The target was a 6-pyruvoyl tetrahydrobiopterin synthase-like protein from Hydroidolina.

Target sequence: MVSDVLYLTKKLTFSAAHRLHSKELLDAENEKFYGKCNRVHGHNYTVKVTLRGKVDPKLGYFINAHELKQYMITAIDNVLDHRNIDVDIPFFRQHVSTMENLSIFIWQSMKDVMKEPDLLYEVKIKETDSSTVVYRGEQT

Starting minibinder sequence: QDYLAYVDEQDGALSADELLRLFRAHLRQYPDAPLTYQYWFLRYLLDRFPGVSRETAEALFRIFEKKVKERGANSERILRRLEKARREWRARQ

In silico complex, binder last:
């Protein structure tokens, strides 16, 4: 029997403060590489989480949209919203709070709360600028 | 209670008893937090206090392992991450 594969994407926005600062760099190097971003500032982040699954022919879907919303609240909103992420989140005590590392953190956080973690396909993060980071859990 | 701020303010090493109590208190205060949050707190403690004895580090790993097993769901993935972190810690000694 052929089962269709579908992608479900849900969006969440949260607000947080941070700065770009590496403990592996001298102060002058941090200023050179990160510029103004080496000073504390804030963003409204847009996060899109995409799940990939086979449609259950009896139900007509592979996950309840309310269930996905609740995972995102637990894994993302409750953890990151209205926080200084460099101060409040242990991961960012050890990793520069780039969009790249934020996407990796959110991926790990989602995998922890989902009943079926293998449905997680993609985390996409956007600040209000033109840049977007996409992470699909790929490692080399 | 802000356990990260407390750890940041420590100028010297914490005793084994202090580290174990701190980690247990963190786990109790945030029972519903994603395990990734608590996992990275453990990693932060080990990086912040690199002189901790092997016995103390192993005790910290066992405390978190017990938490993961009590959680049930997704335990195999997290236990593999924890074992990788344990190996990495030992390699740095």

Every structure, and every gain, loss or lack of change described here, was computed rather than measured.

R77K was predicted to weaken binding relative to the starting design, which remained the baseline. In the binder's helix 5, arginine had rested against target K111 and formed a salt bridge with D112. Lysine kept the charge but neither contact, only grazing target Q108, and binder W40 lost its hydrogen bond to that glutamine. A few new contacts elsewhere apparently did not compensate.

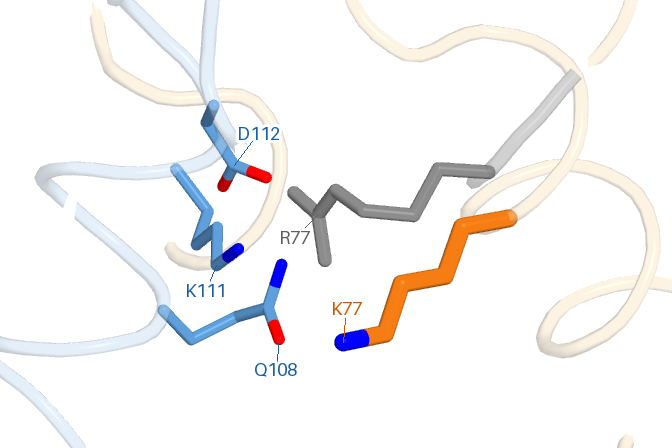
R77K near target Q108, K111 and D112, with the old side chain in gray, the new one in orange and target residues in blue. In every panel, a dashed line is a polar contact in that particular model; the text follows the consensus of the predictions, so the two can differ.

D32L/W40I/R77Y was strongly disfavored by the calculation, which found no reliable bound arrangement. The binder's loop residue D32 had been peripheral, but W40, in helix 3, had covered target P90, F91 and H95 and hydrogen-bonded to Q108. Isoleucine offers neither a broad ring nor a hydrogen-bond donor, and tyrosine could not reproduce the R77 salt bridge. Either loss may have contributed.

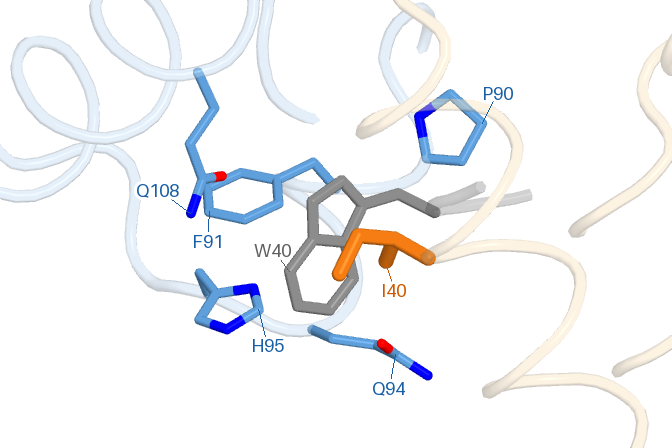
W40I beside target P90, F91, Q94, H95 and Q108.

With T36S/R43T/Y44A, all in helix 3, the modelled interface deteriorated. Serine retained the hydrogen bonds to target D112 but lost threonine's packing on F105 and Q108 and its bond to the Q108 backbone. Alanine gave up the tyrosine ring's contact with target R93 and Q94. Binder T43 gained a hydrogen bond to Q94, but the lost packing probably mattered more.

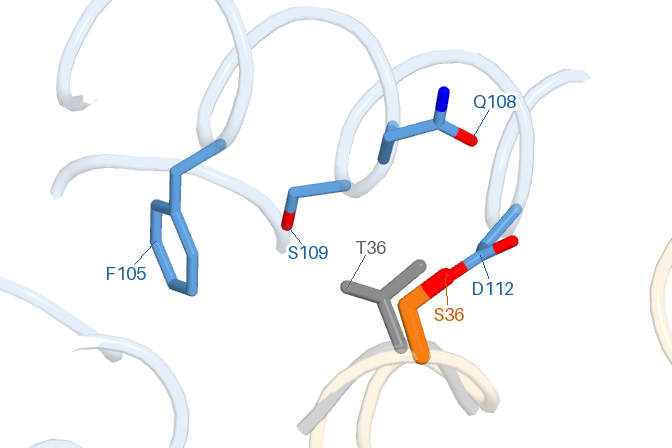
T36S with target F105, Q108, S109 and D112.

I78M was favored by the calculation and became the baseline. In helix 5, isoleucine had lain against target D112, whereas the unbranched, more flexible methionine only brushed it. The contacts did not explain the gain.

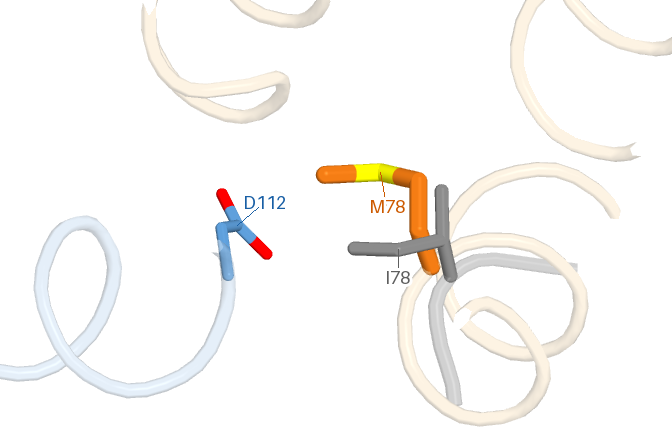
I78M next to target D112.

D8E/A33K/A73T left predicted binding about the same and was not kept. In helix 1, the longer glutamate preserved the salt bridge to target R93 and also reached K23. The new loop lysine hydrogen-bonded to the backbone of target N78 but lay near the like-charged R83, while binder position 73 made no lasting contact before or after.

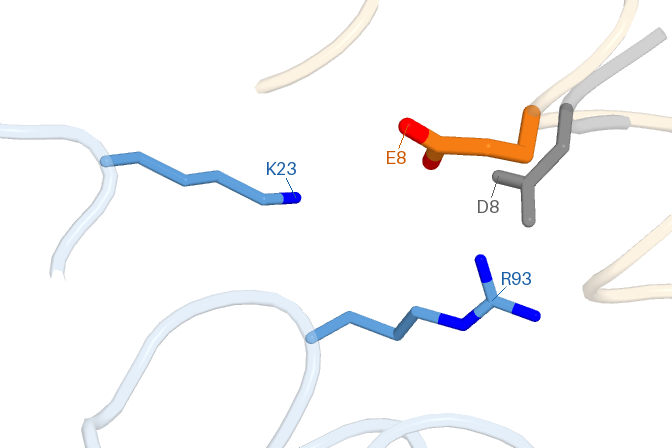
D8E with target K23 and R93.

D8N/R43M/N74E was expected to be a much weaker binder. Asparagine at binder position 8 still touched target R93 but could not form a salt bridge, and position 43 remained marginal. In the binder's loop, N74 had hydrogen-bonded to the backbone of target M114, whereas glutamate found no stable partner. A carboxylate cannot donate to backbone carbonyls and may have been repelled by target D112, although this replacement was not tested alone.

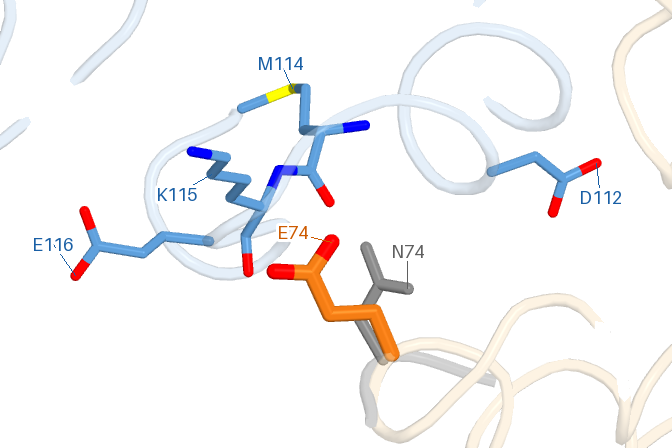
N74E near target D112, M114, K115 and E116.

The modelled interface deteriorated sharply with W40H/R43N/R77Q. Histidine kept the contacts with target P90 and F91 and the hydrogen bond to Q108, but no longer reached H95. Glutamine lost the salt bridge to target D112 and scarcely met K111, while binder position 43 still only skimmed Q94. The smaller ring and the lost charge pair may have added up.

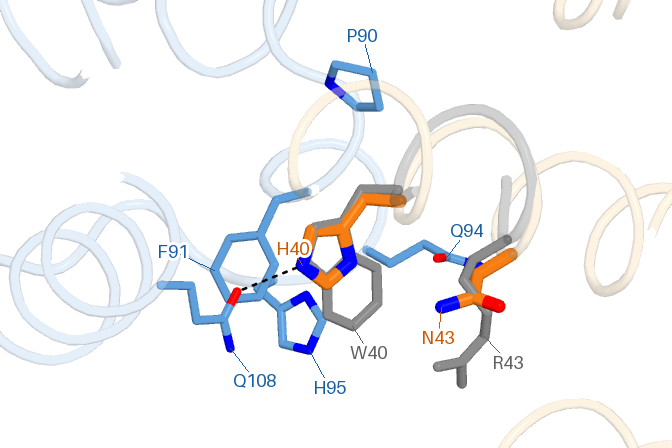
W40H and R43N with target P90, F91, Q94, H95 and Q108.

P31A/W40Y/R77N was predicted to strengthen binding and became the baseline. Binder position 31 stayed clear of the target. Tyrosine gave up target H95 but held P90 and F91, and it both packed against Q108 and hydrogen-bonded to it. Asparagine made only slight contact with target K111 and D112, yet binder R81 now formed a salt bridge with D112, so arginine at 77 was evidently dispensable in this setting. Binder T36 gained hydrogen bonds to D112 and the Q108 backbone, and binder D2 no longer lay near the like-charged target D88. No single replacement could be credited.

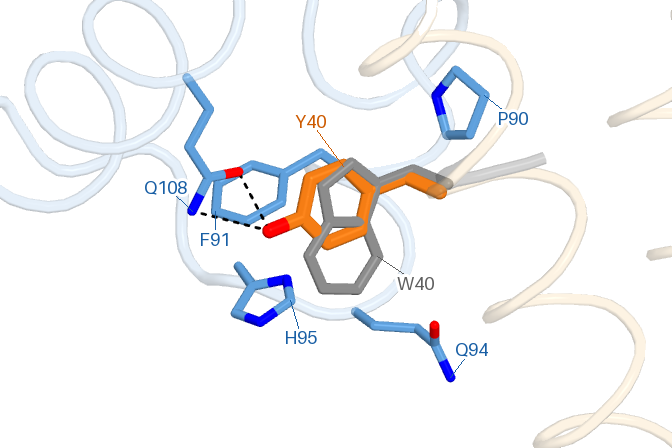
W40Y beside target P90, F91, Q94, H95 and Q108.

Y40H was disfavored by the calculation. Histidine still met target P90 and F91 and hydrogen-bonded to Q108, but it no longer packed against that glutamine. Binder T36 also traded its hydrogen bonds to D112 and the Q108 backbone for other contacts. A ring and a polar group were apparently not enough without the reach of a larger side chain.

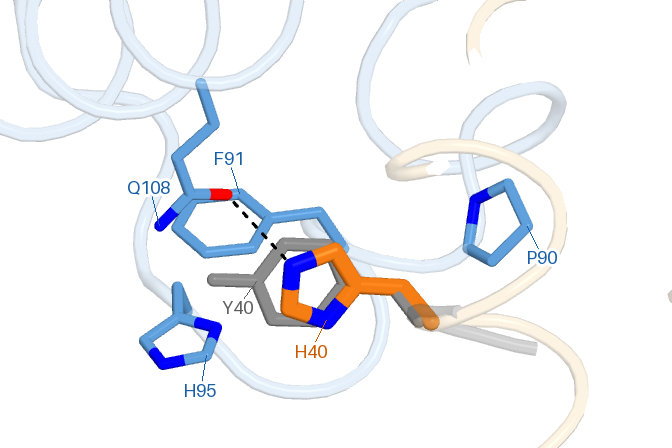
Y40H with target P90, F91, H95 and Q108.

L4E/F41M/N74Y was predicted to weaken binding greatly, and no dependable complex emerged. In helix 1, L4 had lain across target D88, I89, P90 and R93, so glutamate would bring charge to a partly nonpolar patch beside another acid. Methionine removed the ring that F41 had set against target P90, and bulky tyrosine displaced the amide that had bonded to the target's M114 backbone. Their separate costs were unknown.

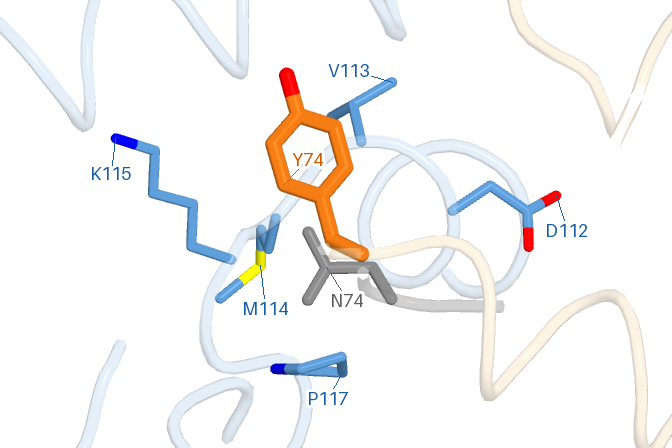
N74Y near target D112, V113, M114, K115 and P117.

A33K/D47S/A73T was expected to be a stronger binder and was carried forward as the baseline. Lysine again bonded to the backbone of target N78 despite the nearby R83, and T73 had no consistent partner. In helix 3, serine kept aspartate's hydrogen bond to target Q94 with less packing and no charge. A33K and A73T had earlier been neutral alongside D8E, which suggested a role for D47S, but the baseline had also changed since then.

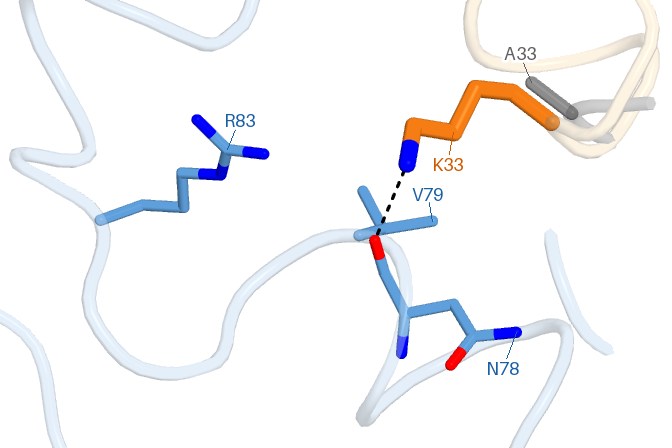
A33K with target N78, V79 and R83.

Y40M was heavily disfavored by the calculation. Methionine still lay against target P90 and F91 but lost both the packing and the hydrogen bond at Q108. Nonpolar bulk alone therefore seemed insufficient for a site that combined a hydrophobic surface with a polar amide.

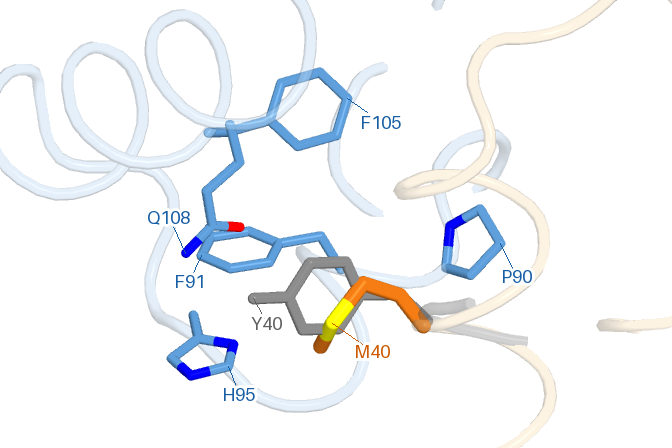
Y40M beside target P90, F91, H95, F105 and Q108.

D8H/Y44F/R71W made little difference to the modelled interface, and the baseline stood. Histidine lost the salt bridge to target R93, while phenylalanine packed on R93 and Q94 as tyrosine had. In helix 4, tryptophan kept arginine's hydrogen bond to the target's D112 backbone. Binder N74 lost two backbone hydrogen bonds, perhaps offset by new packing on target D112 and V113. Neither those bonds nor the salt bridge appeared indispensable.

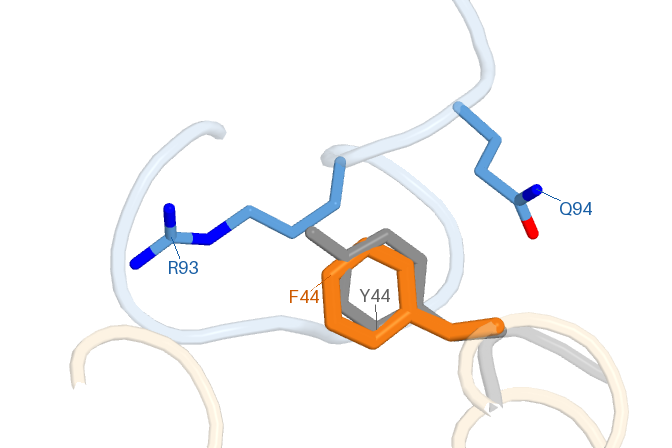
Y44F with target R93 and Q94.

D8E on its own was neutral in the calculation and was not adopted. The binder's carboxylate switched from target R93 to K23, and one exposed salt bridge was presumably worth about as much as the other.

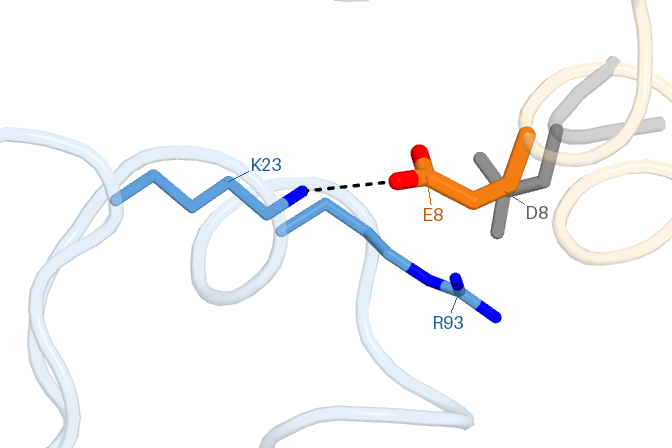
D8E near target K23 and R93.

N77P was predicted to weaken binding. Asparagine had only glanced off target K111 and P117, and proline made no persistent contact. So small a loss hardly explained the result. More plausibly, proline, with its constrained backbone and missing amide hydrogen, disturbed the binder's helix 5, which also carried R81.

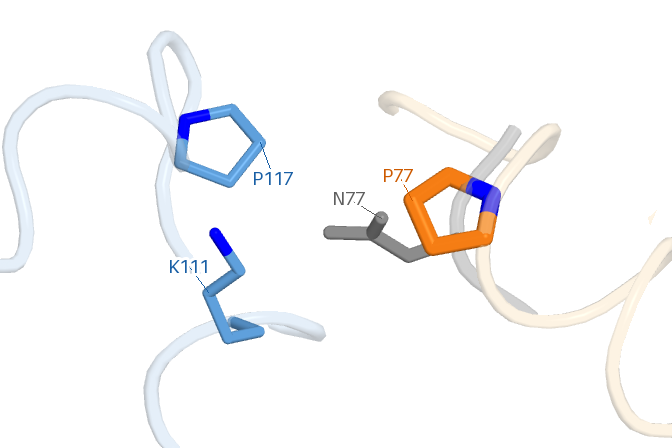
N77P with target K111 and P117.

The modelled interface deteriorated with L4F/A5V/L35F. Phenylalanine at binder position 4 kept target P90 and R93 but lost D88, and valine lost alanine's faint contact with R93. Position 35, in helix 3, remained at the fringe of target D112. The larger side chains bought no extra packing and may have fitted less well.

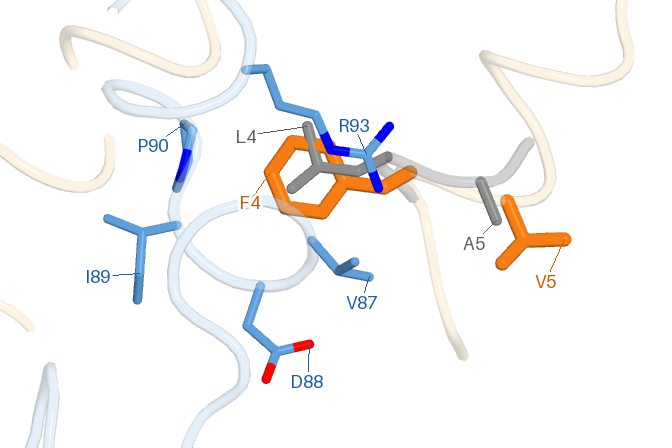
L4F and A5V beside target V87, D88, I89, P90 and R93.

A5I/Y37D/Y40Q was expected to be a far weaker binder, with no trustworthy placement on the target. Binder A5 had contributed little, but Y37, in helix 3, had covered target V79, I89 and P90 and hydrogen-bonded to the D88 backbone. Aspartate would put a short, charged group on that nonpolar patch, while glutamine removed the ring of Y40. Losing both aromatics probably stripped the center of the interface.

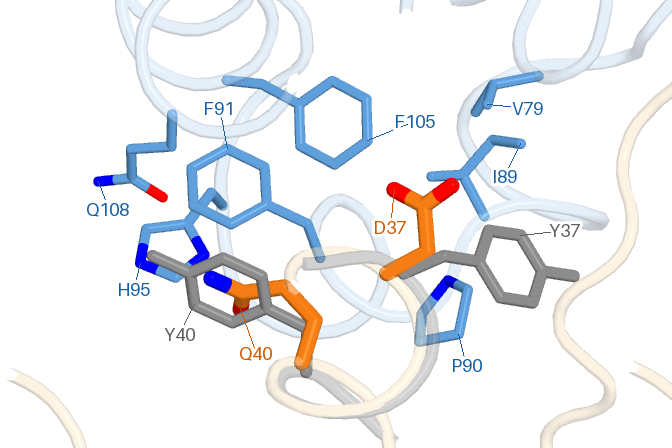
Y40Q and Y37D laid onto the earlier design's pose, with target V79, I89, P90, F91, H95, F105 and Q108.

D8E/R43M/Y44F left predicted binding essentially unchanged and was set aside. Glutamate paired with both target K23 and R93, methionine just reached Q94, and phenylalanine again preserved the packing on R93 and Q94. The ring at binder position 44 seemed to matter more than its hydroxyl.

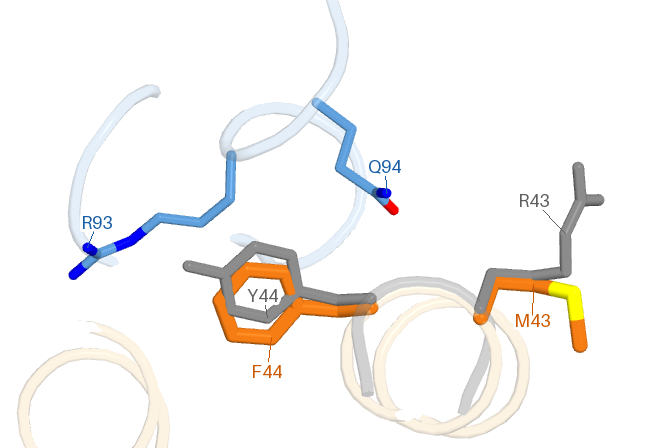
Y44F and R43M with target R93 and Q94.

The best design overall carried I78M, P31A/W40Y/R77N and A33K/D47S/A73T. Its interface was modelled with confidence, and it was predicted to bind far more strongly than the starting design.

Final sequence: QDYLAYVDEQDGALSADELLRLFRAHLRQYADKPLTYQYYFLRYLLSRFPGVSRETAEALFRIFEKKVKERGTNSENMLRRLEKARREWRARQ

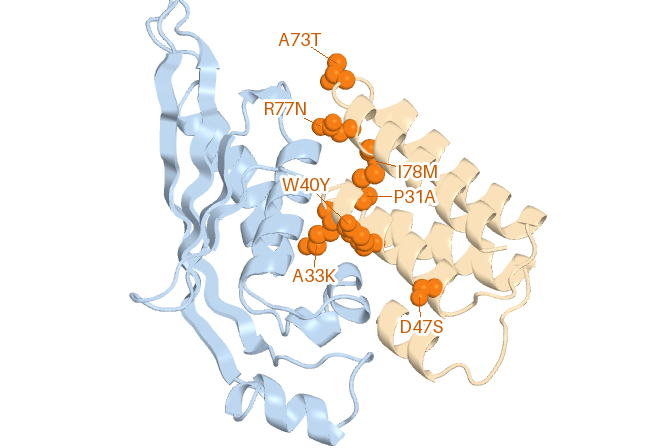
The whole final complex, with the target in pale blue, the binder in pale orange and side chains that differ from the start as orange spheres.

The predictions favored a binder whose helix 3 wrapped target P90 and its neighbors in aromatic side chains. Position 40 gave the clearest evidence: it called for a large ring able to cover target P90 and F91 and hydrogen-bond to Q108, with tyrosine preferred to histidine and greatly preferred to methionine. Binder Y37 and F41, either aromatic ring at 44, and leucine at 4 completed this surface, although they were varied only in combinations.

Around target Q108 and D112, the favored designs combined packing with polar bonds. They used threonine at binder position 36, arginine at 81 to pair with D112, and asparagine at 74 to meet the target backbone. Methionine at 78 was preferred to isoleucine for unclear reasons, and K33 and S47 supplied hydrogen bonds at the edges. Binder positions 8 and 43 appeared tolerant. The calculations argued against shrinking or removing the central rings and against proline at 77, or lysine in place of its arginine. Less directly, they also disfavored acidic side chains at 4, 37 and 74.